# Nanobody substitutions against Pam3 gp18

The target is the cyanophage Pam3 baseplate plug gp18 domain-containing protein, or possibly one domain of it: MGISTIPLRAIASQSVNVILAGQPCTIDLRQRGGRQYLSLSLNGTPICQGVLLVNRSAIVRAAYTGFIGDIAVIDTQGDDAPEYTGWGTRWFLAFNDAV

The starting binder is a 122-residue nanobody (VHH): EVQLQASGGGFVQPGGSLRLSCAASGSLSSLNEVGWFRQAPGKEREFVSAISLSRFKASYYADSVKGRFTISRDNSKNTVYLQMNSLRAEDTATYYCAPDSALDNLDDDRYWGQGTQVTVSS

The site comprises target strand residues S4 to I6, Q14 to I19 and D28, and loop residues P7 to I11, S13, W87 and G88. Numbering runs sequentially along each chain and follows no antibody scheme. Every structure, gain and loss described here is a computational estimate, not a measurement.

All substitutions are in the binder. Each mutant is compared with the parent sequence, meaning the best design so far. The first parent is the starting nanobody, which cannot be placed on the target with confidence.

## CDR2 and its companion loops

Could you say whether K57->W, in CDR2, is favourable for binding the target?

Prediction: No, unfavourable. A flexible, positively charged side chain gives way to a bulky aromatic one. Neither sequence has a reliable binding position, so no contact explains the decline, and the substitution is dropped.

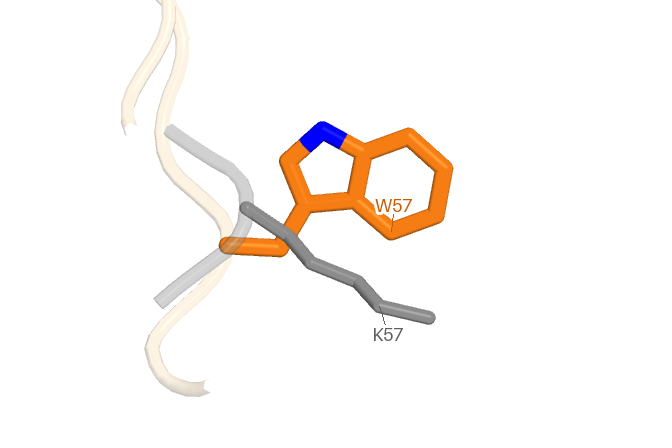
K57->W is shown with no target residue near enough to draw; in the close-ups, old side chains are gray, new ones orange and target residues blue. Only one of the repeated predictions is pictured each time, with dashes for its possible hydrogen bonds; the text counts only contacts that most of the models share.

After E33->S in CDR1 and L103->P in CDR3, how well does this binder bind?

Prediction: Probably less well than before. Serine removes a negative charge, and proline restricts the CDR3 backbone. Either could matter, but the placement stays uncertain and their effects cannot be separated.

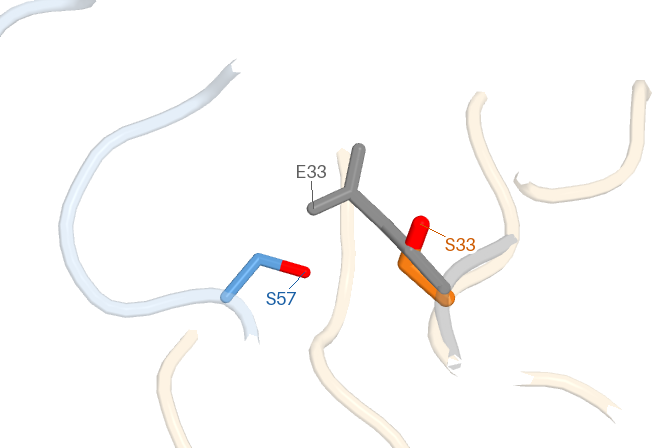
E33->S is shown with target S57, the old binder laid onto the new pose.

Would I regret ordering F56->H with K57->Y, binding-wise?

Prediction: Probably, since modelled binding gets worse. In CDR2, position 56 becomes more polar while 57 trades its charge for a ring. There are no dependable contacts to show which is responsible.

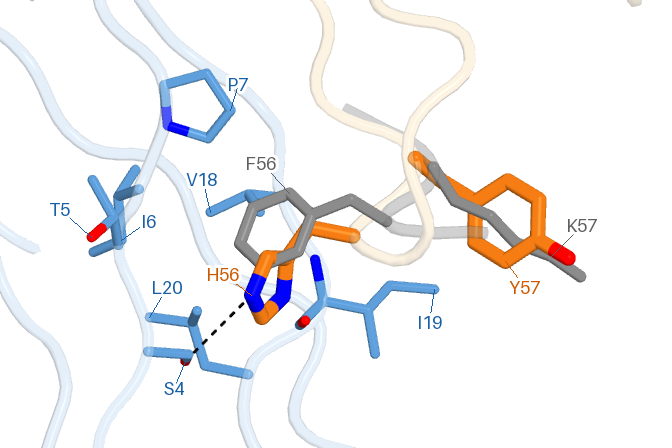
F56->H and K57->Y are shown with target S4 to P7 and V18 to L20.

Is the CDR2 pair F56->I and S59->N a favourable change?

Prediction: No, it is expected to be unfavourable. Isoleucine keeps position 56 hydrophobic but branches close to the backbone, and asparagine is a larger polar residue than serine. The interface remains unresolved, leaving the cause open.

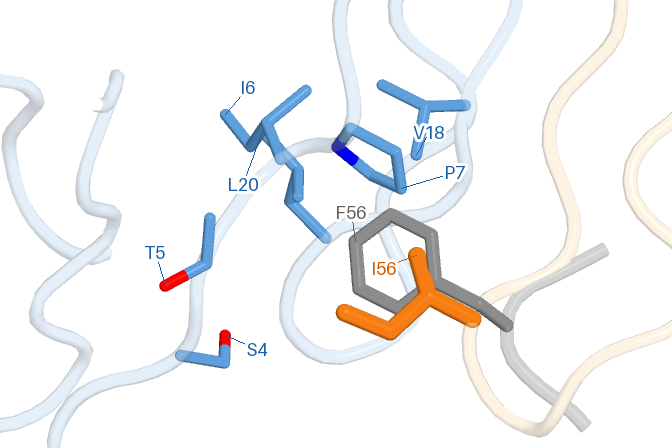
F56->I is shown with target S4 to P7, V18 and L20.

How well does the binder do after E33->D in CDR1 and A58->P in CDR2?

Prediction: It probably binds less well. Aspartate keeps the negative charge on a shorter side chain, while proline removes a backbone NH and limits how CDR2 can bend. With no trustworthy pose, this mutant alone cannot tell us which matters.

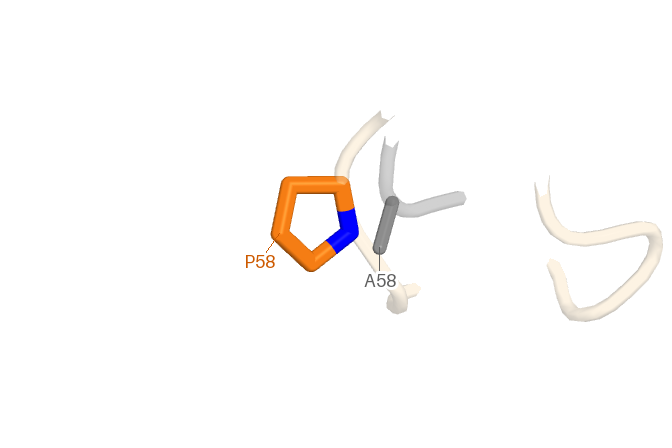
A58->P is shown, the old binder laid onto the new pose, with no target residue near enough to draw.

Are A50->V and S59->G, both in CDR2, substitutions I would regret ordering?

Prediction: Probably, as computed binding declines. Valine adds bulk at 50, and glycine removes the side chain at 59. The model again settles on no clear interface.

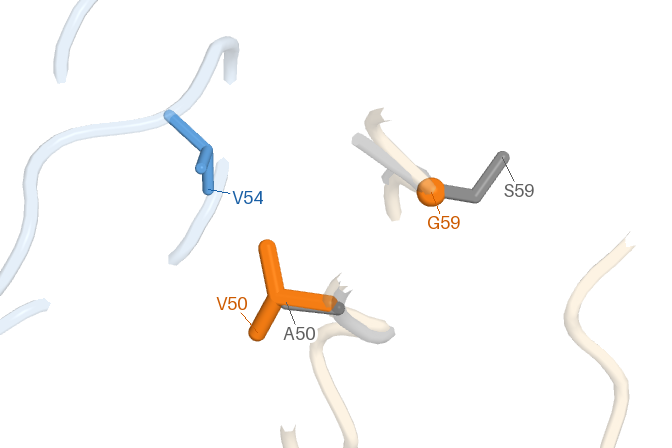
S59->G and A50->V are shown with target V54, the old binder laid onto the new pose.

Could you say whether S59->G is favourable on its own?

Prediction: No, unfavourable. Losing the serine is enough to lower predicted binding, so the previous result need not be due to valine. Glycine may loosen the CDR2 backbone, though no reliable contacts support that inference.

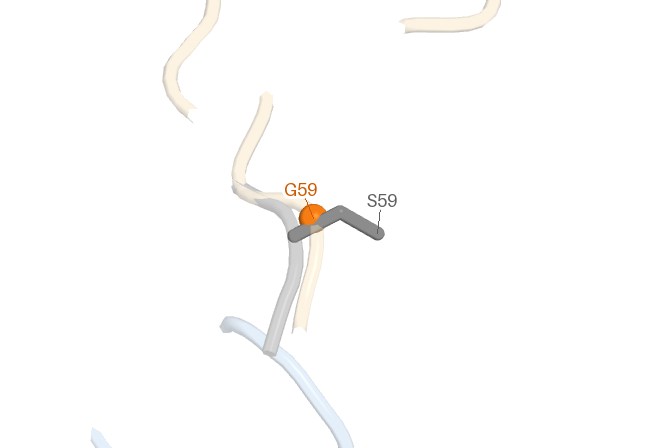
S59->G is shown, the old binder laid onto the new pose, with no target residue near enough to draw.

After K57->W and S59->K in CDR2, plus L103->F in CDR3, how well does this binder bind?

Prediction: Probably less well than the parent sequence. Moving the positive charge from 57 to 59 and adding aromatic bulk yields no convincing docking arrangement. K57->W is unfavourable alone, but the shares of the other substitutions are unknown.

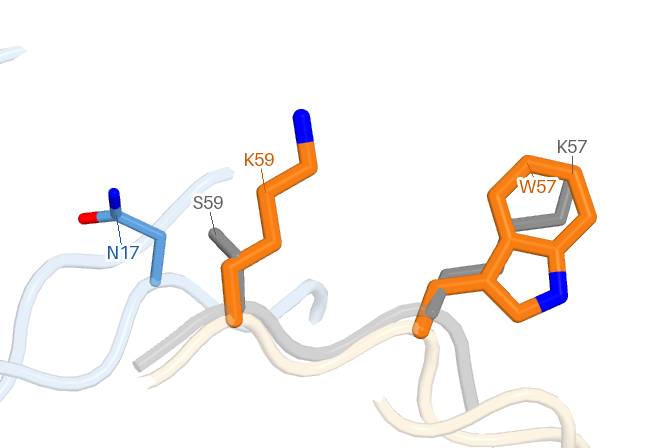
K57->W and S59->K are shown with target N17.

Would I regret ordering A58->L with S59->T?

Prediction: Probably, because predicted binding gets worse. Both CDR2 side chains grow, with threonine retaining a hydroxyl group. The pose is still too doubtful to explain the result, and the starting nanobody remains the parent sequence.

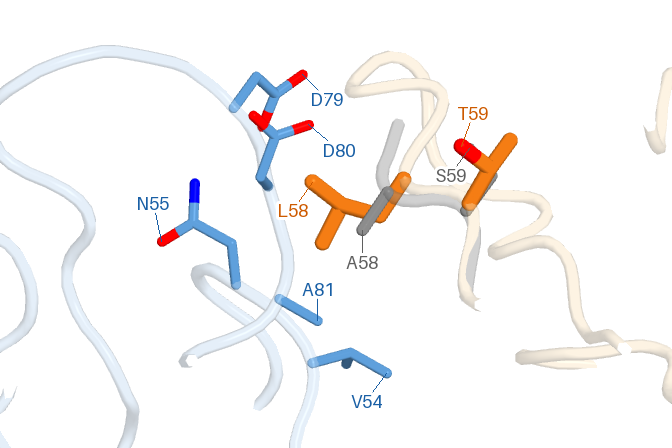
A58->L and S59->T are shown with target V54, N55 and D79 to A81, the old binder laid onto the new pose.

## CDR1 and CDR3

Is E33->D by itself a favourable change for binding?

Prediction: Yes, favourable. Where E33 has no dependable placement, D33 forms a salt bridge with target R9, in the loop between the site's strands. Both side chains are acidic, so the difference is presumably geometric: aspartate is one methylene shorter and may hold its carboxylate where the arginine can meet it.

The result also points to A58->P as the liability when the two substitutions are paired. D33 is carried forward in the new parent sequence.

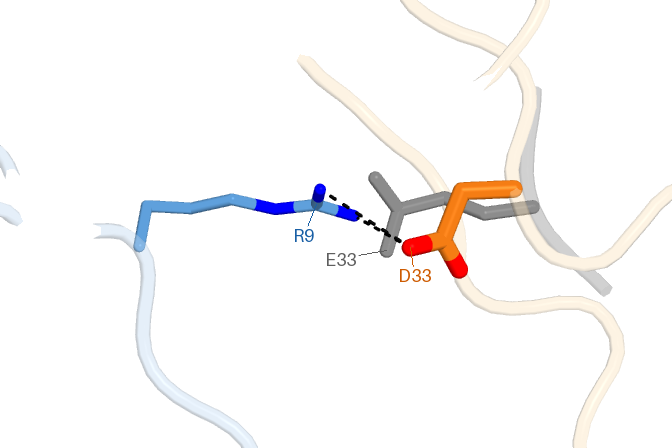
E33->D is shown with target R9.

After S101->M, L103->E and N105->H, all in CDR3, how well does this binder bind?

Prediction: Probably far better than before. S101 makes no lasting contact with the target, whereas M101 lies against target R9. L103 only grazes that arginine, but E103 forms a salt bridge with it and rests against both R9 and target I11. Position 105 has no persistent contact as either asparagine or histidine.

Arginine offers a charged tip and a hydrocarbon stem, so an acid together with a flexible nonpolar side chain is a plausible match. The contacts point to M101 and E103, although this mutant isolates neither. All three substitutions join the parent sequence.

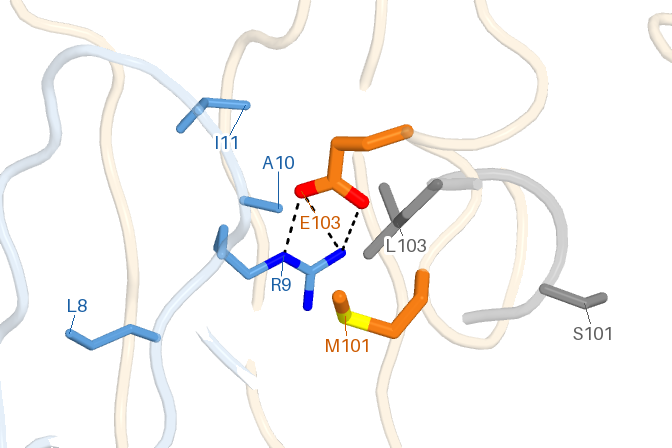
L103->E and S101->M are shown with target L8, R9, A10 and I11.

## The binding face across all three CDRs

Would I regret ordering the CDR2 substitutions A50->L and S59->D?

Prediction: Probably, as modelled binding gets far worse and the pose becomes unreliable. In the parent sequence, A50 sits against target R9, and the backbone of S59 hydrogen-bonds to the backbone of target N17.

Leucine may crowd the arginine where alanine fits. Aspartate could in principle make the same backbone bond, so any harm from it would be indirect, perhaps through its charge or backbone preferences. Neither substitution is kept.

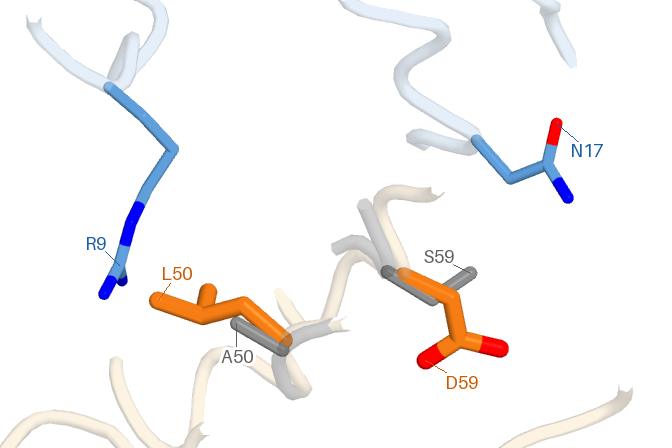
A50->L and S59->D are shown with target R9 and N17, the mutant laid onto the earlier design's pose.

Could you say whether A50->L in CDR2 with E103->G in CDR3 is favourable?

Prediction: No, strongly unfavourable, and the binder can no longer be placed reliably. The small residue beside target R9 is again enlarged, while glycine lacks the side chain with which E103 pairs with R9 and touches target I11. A50->L appears in both of these mutants, which makes it suspect, but each also contains another plausible cause.

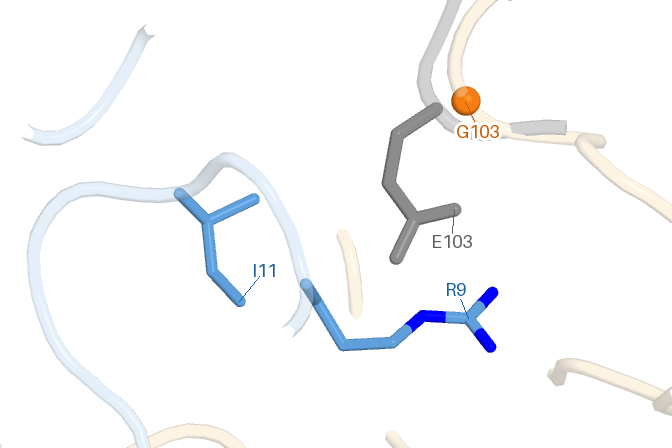
E103->G is shown with target R9 and I11, the mutant laid onto the earlier design's pose.

How well does the binder bind after D33->E in CDR1 and E103->L in CDR3?

Prediction: Probably far less well. These substitutions restore the starting residues at the positions that form salt bridges with target R9, and the well-defined interface disappears. M101 and H105 are still present, so they are not enough to secure the pose. Nor does an acid at 33 suffice in this mutant, consistent with length mattering as well as charge.

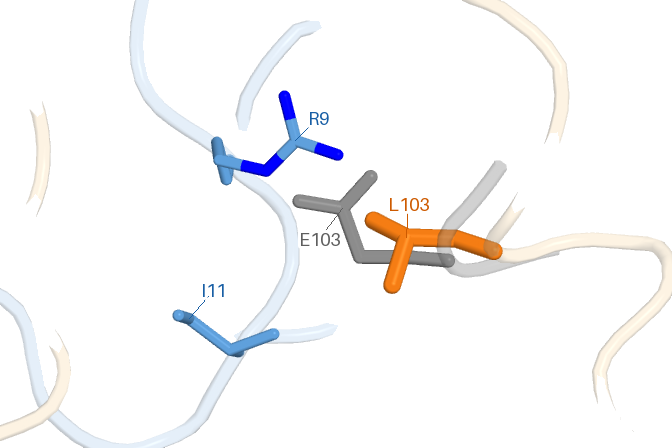
E103->L is shown with target R9 and I11.

Is F56->M with A58->I, in CDR2, something I would regret ordering?

Prediction: No, it improves predicted binding. F56 touches target T5, P7 and V18, while M56 keeps only V18. Alongside it, A58 touches V18, and the larger I58 reaches P7 as well. Binder framework residue Y60 also gains contact with target L8.

Proline and valine offer a nonpolar surface, and isoleucine beside a flexible methionine may fit it better than alanine beside a rigid ring. The gain belongs to the pair. It does not show that any hydrophobic residue will do, since I56 and L58 each appear in earlier unfavourable mutants, albeit with other partners and another parent. M56 and I58 are both carried forward.

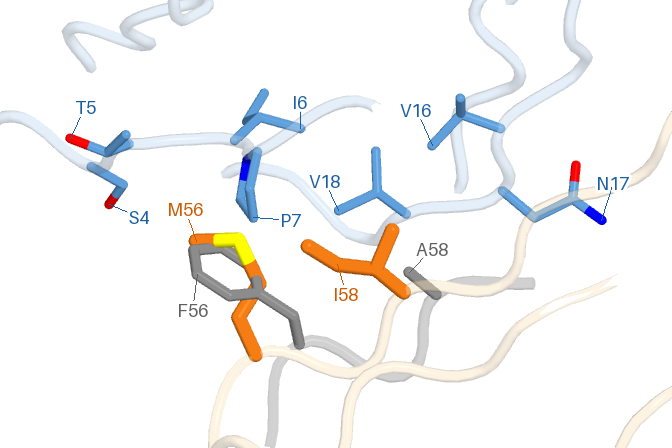
F56->M and A58->I are shown with target S4 to P7 and V16 to V18.

Is E103->K, in CDR3, a favourable change for binding the target?

Prediction: No, strongly unfavourable. E103 lies against target R9 and forms a salt bridge with it, whereas K103 only brushes it. The damage spreads: binder D33 loses its own salt bridge to R9, A50 loses contact with R9, and Y60 loses target L8. A new contact between binder K66 and target D28 does not compensate.

Repulsion between lysine and arginine plausibly unsettles this whole region. This single substitution supports the case for an acid at 103, and E103 stays.

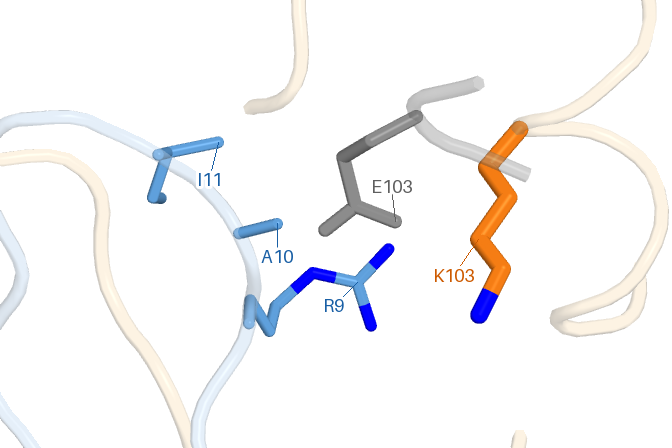
E103->K is shown with target R9, A10 and I11.

After D33->G in CDR1, how well does this binder bind?

Prediction: Probably far less well. The salt bridge to target R9 goes, and G33 makes no lasting contact in its place. Binder M56 also loses target V18, which suggests that D33 helps position the binder beyond CDR1. E103 evidently cannot make up for the missing aspartate, so the parent sequence is unchanged.

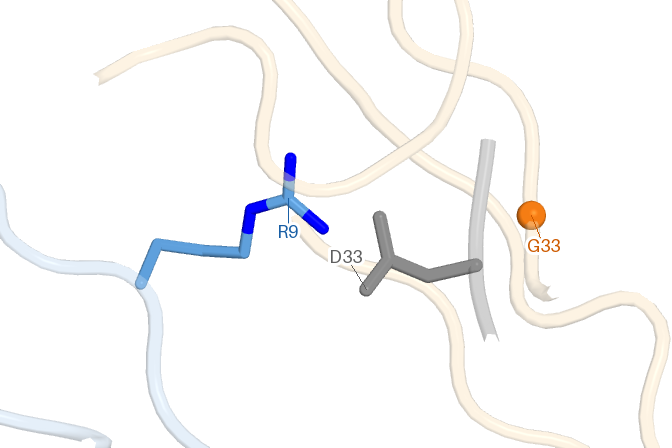
D33->G is shown with target R9.

## The whole interface

The best design overall carries E33->D, F56->M, A58->I, S101->M, L103->E and N105->H. It is predicted to bind far better than the starting nanobody, through a confidently modelled interface.

Its sequence is: EVQLQASGGGFVQPGGSLRLSCAASGSLSSLNDVGWFRQAPGKEREFVSAISLSRMKISYYADSVKGRFTISRDNSKNTVYLQMNSLRAEDTATYYCAPDMAEDHLDDDRYWGQGTQVTVSS

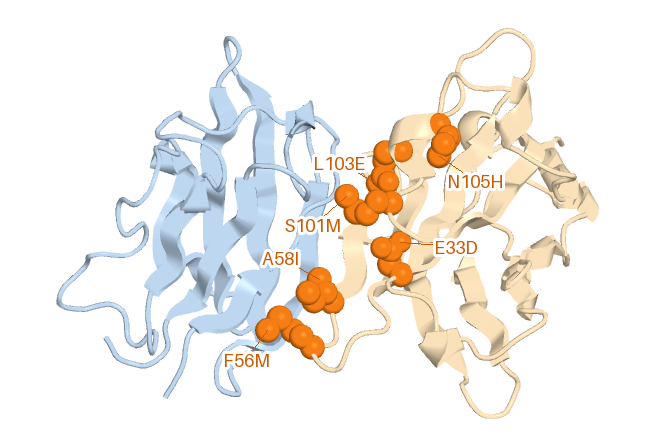
The final complex is shown with the target in pale blue, the binder in pale orange and side chains that differ from the start as orange spheres.

Above all, the predictions favour a binder that surrounds target R9. Binder D33 and E103 supply the salt bridges, with the shorter acid preferred at 33. A50, M101 and framework residues F47 and Y60 lie against the arginine, and F47 also touches target I11.

Along the target's strand, the predictions favour nonpolar side chains and backbone pairing. Binder M56 and I58 cover target V18, and I58 also meets P7. Binder Y60 hydrogen-bonds to the backbone of target P7 and contacts P7, L8 and V16. The backbones of binder S59 and Y61 bond to those of target N17 and S15, respectively, while binder K66 touches S15 and forms a salt bridge with target D28. These framework residues are never varied, so their importance is inferred from the structure alone.

The clearest things to avoid are lysine at 103 and glycine at 33, each of which sharply weakens predicted binding on its own. With less certainty, the predictions favour keeping A50 small, retaining K57 and S59, and leaving proline out of position 58.